User: The target is the plasmid stabilization protein from a Candidatus Diapherotrites archaeon.

Target sequence: MVYEIEYSSRARRELKKLDKSIAMQVLKGVEKIAEKPFLAKPLSNVFKNKRSEHTGKYRVVFSIKGNTIIIAKIEHRKKAYRKP

Starting nanobody, numbered sequentially: QVQLVESGGGSVQAGGSLRLSCAASGYTYFIYTVGWFRQAPGKEREGVAALRTVSGRTYYADSVKGRFTVSLDNAKNTVYLQMNSLKPEDTALYYCAASDNLLLSLASLSKAAYWGQGTQVTVSA

Predicted complex (target, then binder):
């Protein structure tokens, strides 16, 4: 089954802030999600209906509703900023 | 925020070829699906061809497979429709369409946010 993608207002704003090469990497990850969304891990035991996928330094958080995937947010992975 | 301008339409005899162009301007790297529609007088608008801008994957209506090719030149922000072996049935107003959603079918591209004004293609017998 192939899903269509919709972006939330937040995800659109986040994409607009990325430089072109990073945005292309993120969008390649989004196409991977659209083809096989269940390969992505659930976000947590609390938010089981949301999933995440890494694309480079960024995490894509999404949910599945019928034949549509809703991209909820795109955020920088925080490992580089955990140390004071 | 995206503007689409078609060109390349005209008159041609059956069996001939035309190449349509669709120049995009504005914030085009947010466009994930582009494509071509056509509408003949008295008929519903129908999807002809579409391309996903990131993967390059293409989709065609059965009526044009093997004759039409959609392509993208990222350097020029221009989408092309190469139309070969043209038939009188291909006579229509051809529209460029673009979406900031990842639309994975010709039918769903009808929901595109951005449309050109159209370019006429006339194929005489």
């Amino acid at each position: 089954m192939v899903y269509e993608i919709e972006y939330s207002s937040r995800a659109r704003r986040e994409l607009k802030k990325l430089d072109k090469s990073i945005a292309m990497q993120v969008l390649k990850g989004v196409e991977k999600i659209a083809e096989k969304p269940f390969l992505a891990k659930p976000l947590s035991n609390v938010f089981k209906n949301k999933r995440s996928e890494h694309t480079g330094k960024y995490r894509v958080v999404f949910s599945i509703k019928g034949n549509t995937i809703i991209i909820a947010k795109i955020e920088h992975r925080k490992k580089a900023y955990r140390k004071p | 925020q995206v503007q689409l301008v078609e060109s390349g339409g005209g008159s041609v005899q059956a069996g001939g070829s035309l190449r349509l162009s669709c120049a995009a301007s504005g914030y085009t790297y947010f466009i994930y699906t582009v494509g071509w529609f056509r509408q003949a007088p008295g008929k519903e608008r129908e999807g002809v061809a579409a391309l996903r801008t990131v993967s390059g994957r293409t989709y065609y209506a059965d009526s044009v497979k093997g004759r039409f090719t959609v392509s993208l030149d990222n350097a020029k922000n221009t989408v092309y429709l190469q139309m070969n072996s043209l038939k009188p049935e291909d006579t229509a107003l051809y529209y460029c369409a673009a979406s900031d959603n990842l639309l994975l079918s010709l039918a769903s591209l009808s929901k595109a946010a951005y449309w050109g004004q159209g370019t006429q293609v006339t194929v005489s017998a």

Reply: Every structure and binding effect here is a judgment drawn from computer predictions, not a measurement.

User: Do F30Y, Y32N and D100N together help or hurt the binder?

Reply: Neither, by prediction. In CDR1, Tyr30 rests on the target's Leu15 and Lys16 as phenylalanine does, while Asn32 trades packing on target Leu27 for a hydrogen bond to Tyr7. In CDR3, Asn100 reduces a salt bridge with target Arg12 to a hydrogen bond. Gains and losses may cancel, and the starting design remains the incumbent.

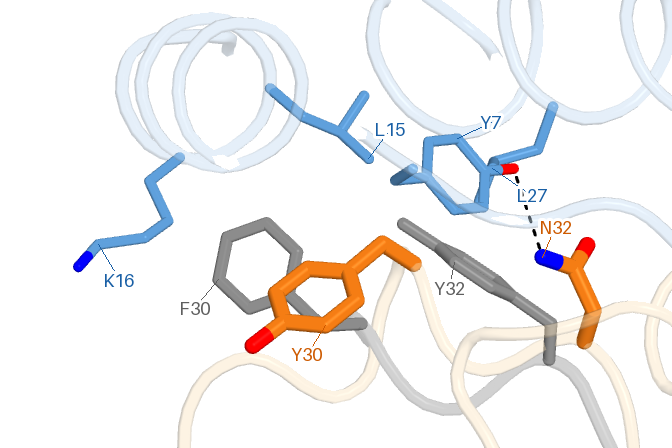
F30Y and Y32N near target Tyr7, Leu15, Lys16 and Leu27, with old side chains gray, new ones orange and target residues blue. Each close-up shows one of several predicted models, with close polar atoms joined by dashes; the text counts only contacts that most of the models share.

User: Say we engineer Y29F into the binder. Gain, loss, or no real change?

Reply: No real change is predicted. Tyr29 in CDR1 only grazes the target's Leu18 and Ala23, while phenylalanine packs against Lys20 and Ala23. The hydroxyl seems dispensable in this pose, but the incumbent stays.

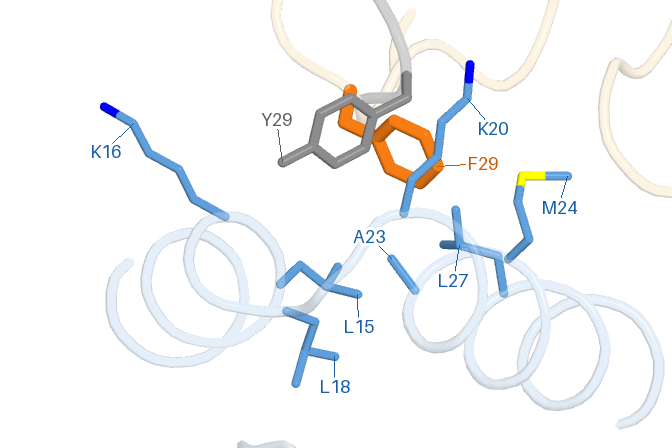
Y29F with target Leu18, Lys20 and Ala23.

User: What's the likely effect of S108I?

Reply: Likely a loss in binding. Ser108 in CDR3 hydrogen-bonds to Glu4 on a target strand, and with isoleucine the candidate has no reliable placement. A greasy side chain probably makes a poor neighbor for that carboxylate.

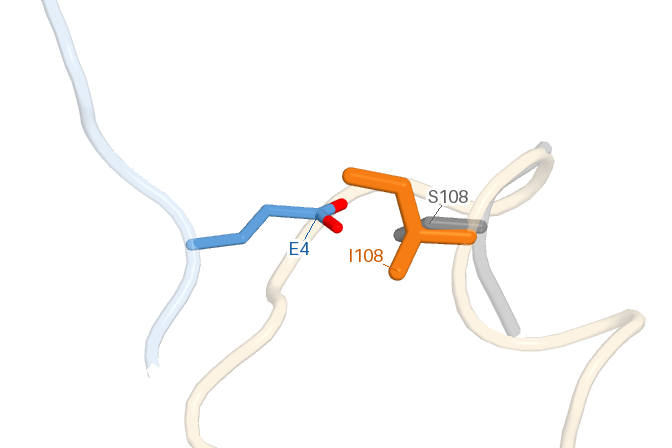
S108I overlaid on the earlier pose, beside target Glu4.

User: Do N101L, L102M and S108R, all in CDR3, help or hurt?

Reply: They help greatly in the prediction, and this candidate becomes the incumbent. Position 101 exchanges a hydrogen bond to target Arg12 for leucine packing on Tyr7. Met102 keeps leucine's contacts with target Val30 and Glu31, reaches Ile5 and makes a backbone hydrogen bond to Tyr7. Arg108 replaces serine's bond to target Glu4 by lying along Glu4 and Glu6, forming a salt bridge with the latter.

The pose shifts too: binder Thr28 gains a backbone hydrogen bond to target Lys20, and binder Asp100 loses its bridge to Arg12. Nonpolar packing and a positive charge beside the acidic strand plausibly both contribute, but no mutation can be credited individually.

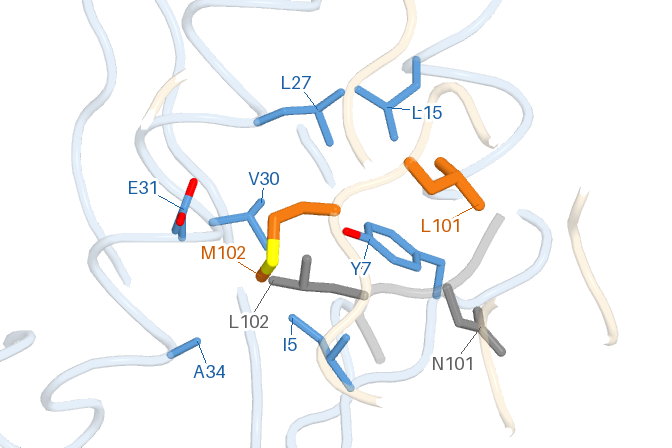
L102M and N101L among target Ile5, Tyr7, Val30 and Glu31.

User: Suppose we put in Y29M. Does binding gain, lose or hold steady?

Reply: It is predicted to lose. The incumbent's Tyr29 packs on target Lys20, whereas methionine just brushes Lys16. Binder Thr28 also loses its bond to Lys20, and Phe30 leaves target Ala23 and Met24, suggesting that the tyrosine helps position CDR1.

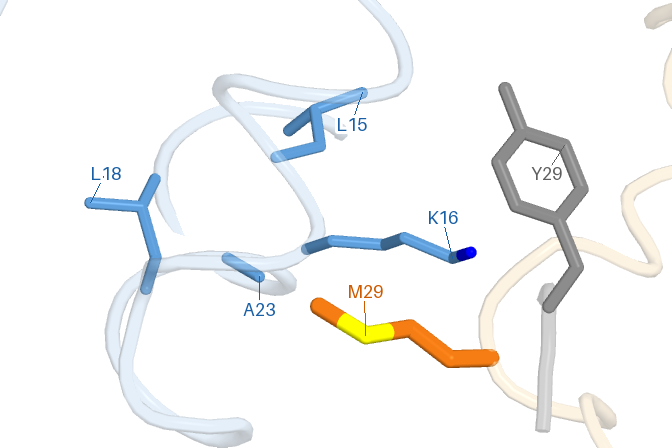
Y29M near target Lys16 and Ala23, with the old binder overlaid on the new pose.

User: What should we expect from R52F, L101F and S105A?

Reply: Likely a large loss, with no dependable pose. The mutations remove the salt bridge from Arg52 in CDR2 to target Glu31 and the hydrogen bond from Ser105 in CDR3 to target Glu4. They also enlarge the side chain resting on target Tyr7. Any of these could be responsible.

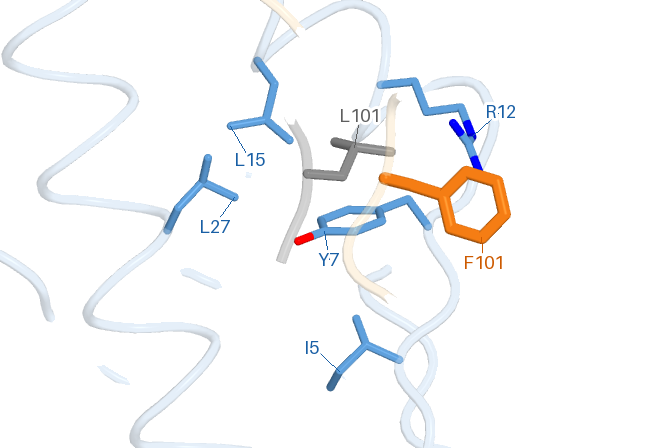
L101F with target Ile5, Tyr7 and Arg12.

User: Does M102W help or hurt?

Reply: It is predicted to hurt badly. The binder's Met102 fits between Ile5 on the target's strand and Val30 and Glu31 on its helix. Tryptophan yields no convincing complex, probably because its rigid rings are too bulky for that space.

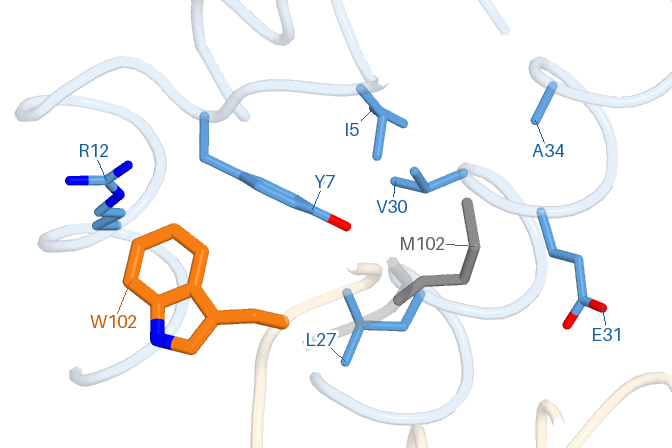
M102W overlaid on the earlier pose, among target Ile5, Tyr7, Val30 and Glu31.

User: Say we introduce D100H. Gain, loss, or no real change?

Reply: A large predicted loss, leaving the binder without a trustworthy placement. The incumbent's Asp100 hardly touches target Leu27, so direct contacts don't explain this. Histidine might disturb the shape of CDR3, where the smaller asparagine is tolerated in the first candidate.

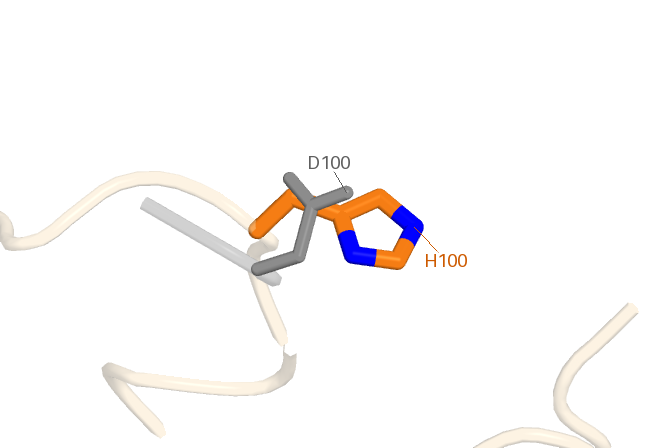
D100H overlaid on the earlier pose, with no target residue near enough to draw.

User: What's the likely effect of Y32R, R57K and L103I?

Reply: Likely a steep loss, and no pose is well supported. The incumbent's Tyr32 packs on target Leu27 and Lys28 and hydrogen-bonds to their backbone and to Glu31. Arg57 in CDR2 forms a salt bridge with target Glu35, while Leu103 in CDR3 only skims Ile5 and Tyr7. Replacing the well-connected tyrosine looks the most disruptive, though this candidate cannot isolate it.

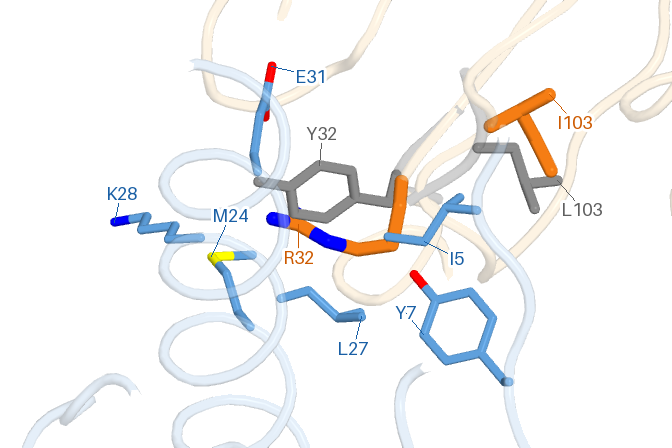
Y32R and L103I overlaid on the earlier pose, near target Ile5, Tyr7, Leu27, Lys28 and Glu31.

User: Do R52H, S55K and R57H in CDR2 help or hurt?

Reply: They hurt severely in the prediction, which settles on no clear pose. Binder Arg52 and Arg57 form salt bridges with target Glu31 and Glu35, and Ser55 hydrogen-bonds to Glu31. Histidine is shorter than arginine and mostly neutral, and the added lysine apparently cannot compensate.

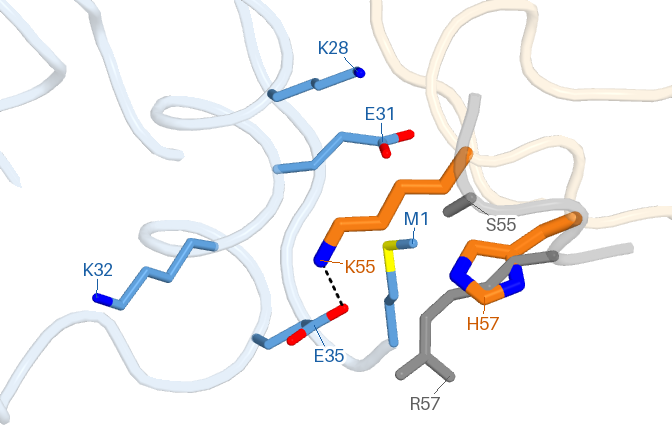
S55K and R57H beside target Lys28, Glu31, Lys32 and Glu35.

User: Say we combine Y29W, R52H and S55H. Gain, loss, or no real change?

Reply: A predicted loss, with a shifted pose. The binder's Trp29 packs on target Leu15, Lys16 and Ala23 instead of Lys20. His55 keeps serine's hydrogen bond to target Glu31, but His52 finds no lasting contact, and Arg57 parts from Glu35. Binder Asp100 regains its bridge to target Arg12, which seems too little to offset the weakened hold on the acidic helix.

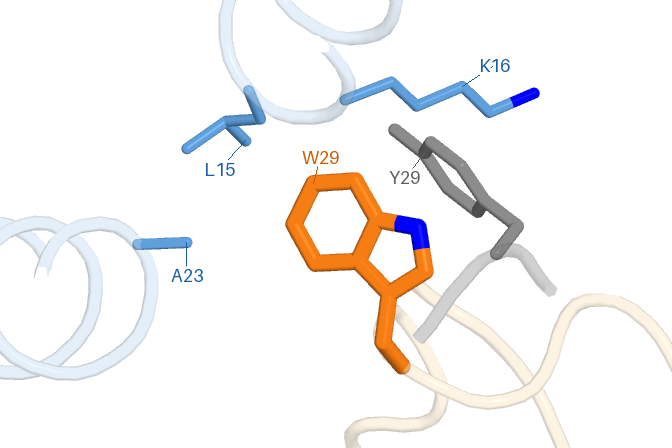
Y29W near target Leu15, Lys16 and Ala23, with the old binder overlaid on the new pose.

User: What is Y32D likely to do?

Reply: Likely weaken binding greatly, as no credible pose emerges. Aspartate gives up the binder tyrosine's packing on target Leu27 and Lys28 and brings a negative charge toward Glu31. The charge may matter, since neutral asparagine is tolerated in the first candidate, albeit with other mutations and in the starting design.

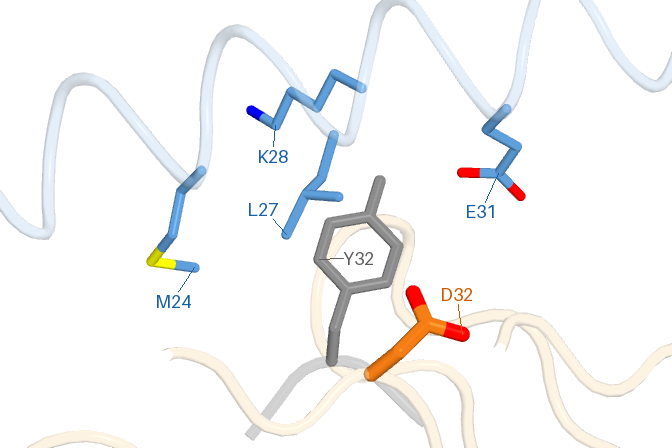
Y32D with target Met24, Leu27, Lys28 and Glu31.

User: Does L104M help or hurt?

Reply: It is predicted to help, and this candidate becomes the incumbent. Leu104 in CDR3 packs on the target's Tyr3, Glu4, Ile5 and Ala34, while methionine keeps only Ala34. The contacts don't account for the gain, though an unbranched, flexible side chain may settle more easily here.

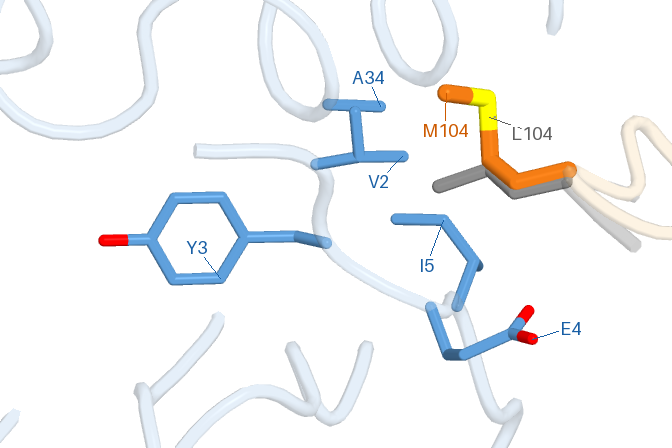
L104M among target Val2, Tyr3, Glu4, Ile5 and Ala34.

User: Suppose we make R57N. Gain, loss, or no real change?

Reply: No real change is expected, so the incumbent keeps arginine. The binder's salt bridge to target Glu35 gives way to hydrogen bonds from Asn57 to Glu31 and Glu35. A neutral donor appears able to stand in for the charge.

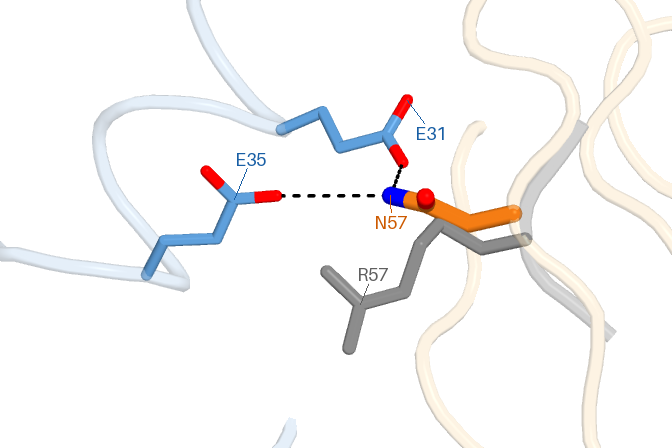
R57N beside target Glu31 and Glu35.

User: What's the likely effect of S105N?

Reply: Likely a loss in binding. Both serine and asparagine at this binder position hydrogen-bond to target Glu4, so the contacts leave the difference unexplained. The larger amide may simply fit less comfortably.

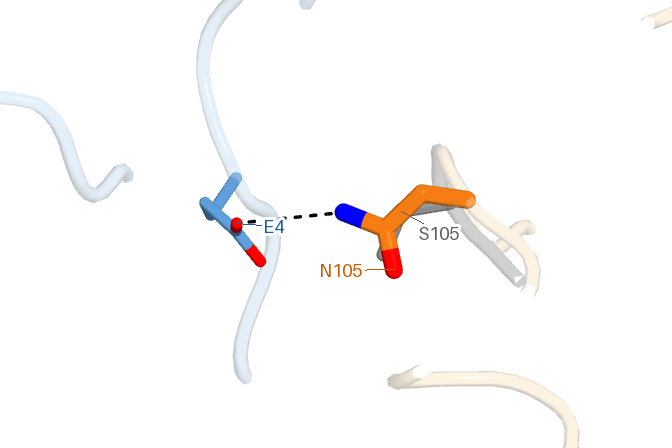
S105N beside target Glu4.

User: Does F30Y by itself help or hurt?

Reply: It helps in the prediction and joins the incumbent. Binder Phe30 packs on target Lys20, Ala23, Met24 and Leu27, whereas Tyr30 only lightly meets Lys16 and Leu18. Elsewhere, binder Tyr29 gains packing on Lys20, Val54 on Leu27 and Leu101 on Arg12, although Tyr32 loses its bond to Glu31 and Met102 leaves Ile5. The benefit may come from this resettling more than from the new tyrosine's own contacts.

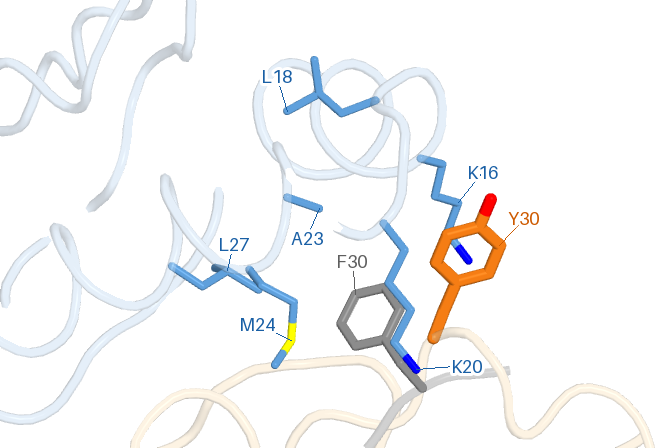
F30Y with target Lys16, Leu18, Lys20, Ala23, Met24 and Leu27.

User: Say we put Y29F into this incumbent. Gain, loss, or no real change?

Reply: A large predicted loss, although the same mutation is neutral in the starting design. Binder Tyr29 now packs on target Lys20 and makes a backbone hydrogen bond to it, while phenylalanine scarcely reaches it. In CDR3, Leu101 loses target Arg12, Met104 loses Glu31 and Arg108 loses Thr68. A backbone bond needs no hydroxyl, so the effect is probably indirect and depends on the surrounding design.

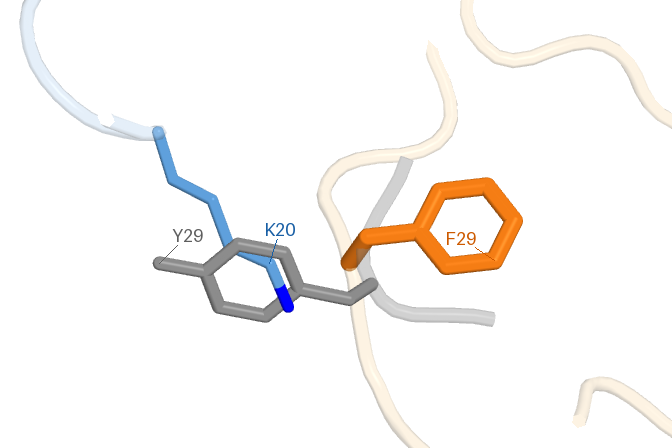
Y29F beside target Lys20.

User: What should we expect from R52Y, R57N and M102F?

Reply: Likely a large loss. The binder's Tyr52 still packs on target Glu31 but cannot form a salt bridge, and Asn57 swaps the Glu35 bridge for hydrogen bonds to both glutamates. Phe102 keeps the backbone bond to target Tyr7 and adds Ile5 and Ala34, but loses Leu27, as does binder Val54. Since R57N alone is neutral in an earlier incumbent, suspicion falls on the lost charge at 52, the bulk at 102, or both.

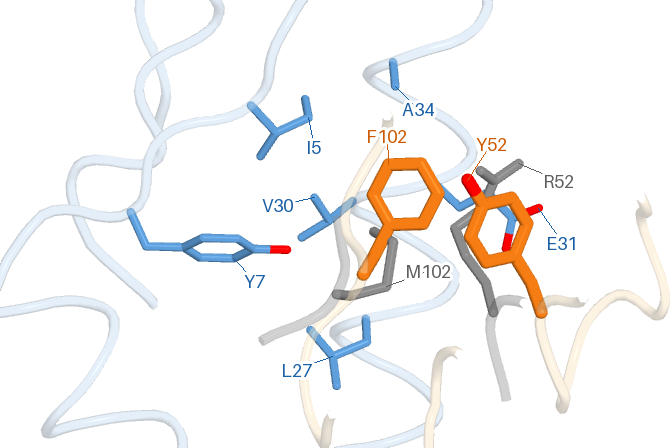
M102F and R52Y among target Ile5, Tyr7, Val30, Glu31 and Ala34.

User: Do R52Q, R57N and R108M help or hurt?

Reply: They are predicted to hurt badly, with no reliable pose. The binder gives up its salt bridges to target Glu31, Glu35 and Glu6, along with Arg108's hydrogen bond to Thr68. Stripping so much positive charge from an acidic surface is the probable cause, though the mutations' shares cannot be separated.

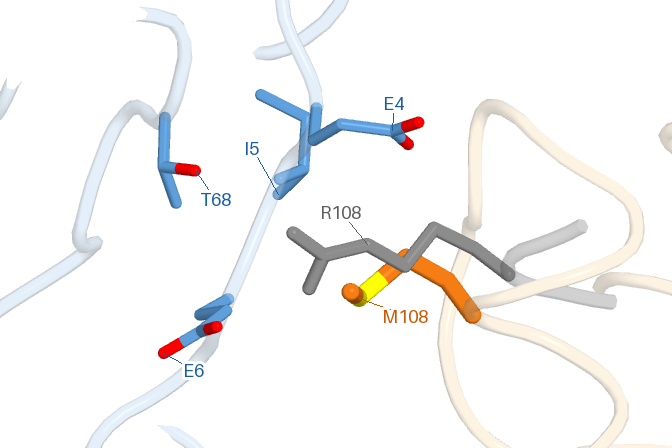
R108M near target Glu4, Ile5, Glu6 and Thr68.

User: Which design comes out best, and what does this target want from a binder?

Reply: The best carries F30Y, N101L, L102M, L104M and S108R. It is predicted to bind far better than the start, with moderate confidence in the modelled interface.

Final sequence: QVQLVESGGGSVQAGGSLRLSCAASGYTYYIYTVGWFRQAPGKEREGVAALRTVSGRTYYADSVKGRFTVSLDNAKNTVYLQMNSLKPEDTALYYCAASDLMLMSLARLSKAAYWGQGTQVTVSA

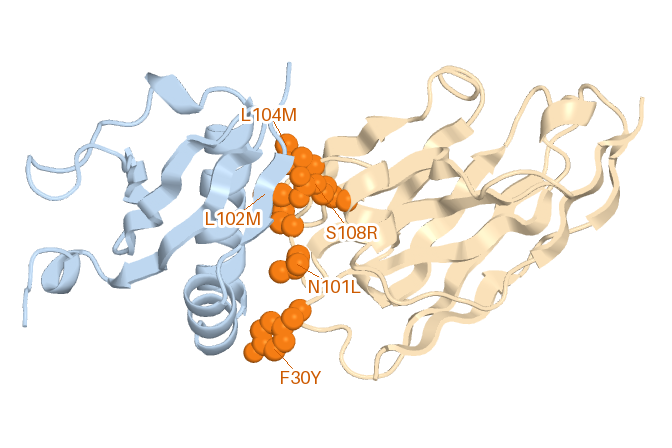
The whole final complex, with the target pale blue, the binder pale orange and side chains that differ from the start as orange spheres.

The predictions favor nonpolar, nonaromatic CDR3 side chains against the target's strand and helices: Leu101 on Tyr7 and Arg12, Met102 on Leu27, Val30 and Glu31, and Met104 on Val2, Ile5, Glu31 and Ala34.

Around these, they favor positive charges and hydrogen-bond donors facing the target's glutamates. The binder's Arg108 pairs with Glu6, the small Ser105 with Glu4, and Arg52 and Ser55 with Glu31. Position 57, facing Glu35, accepts arginine or asparagine. Every candidate replacing Arg52 fares worse, though each carries other mutations too.

In the binder's CDR1, tyrosine is preferred at 29 against target Lys20, at 32 against Met24 and Leu27, and at 30 despite little direct contact. Binder Asp100, which ends up bridging to target Lys16, is worth keeping.

The predictions argue against tryptophan at binder position 102, histidine at 100, aspartate at 32, asparagine at 105 and a nonpolar side chain at 108. They also discourage replacing Tyr29 in the improved pose, even with phenylalanine.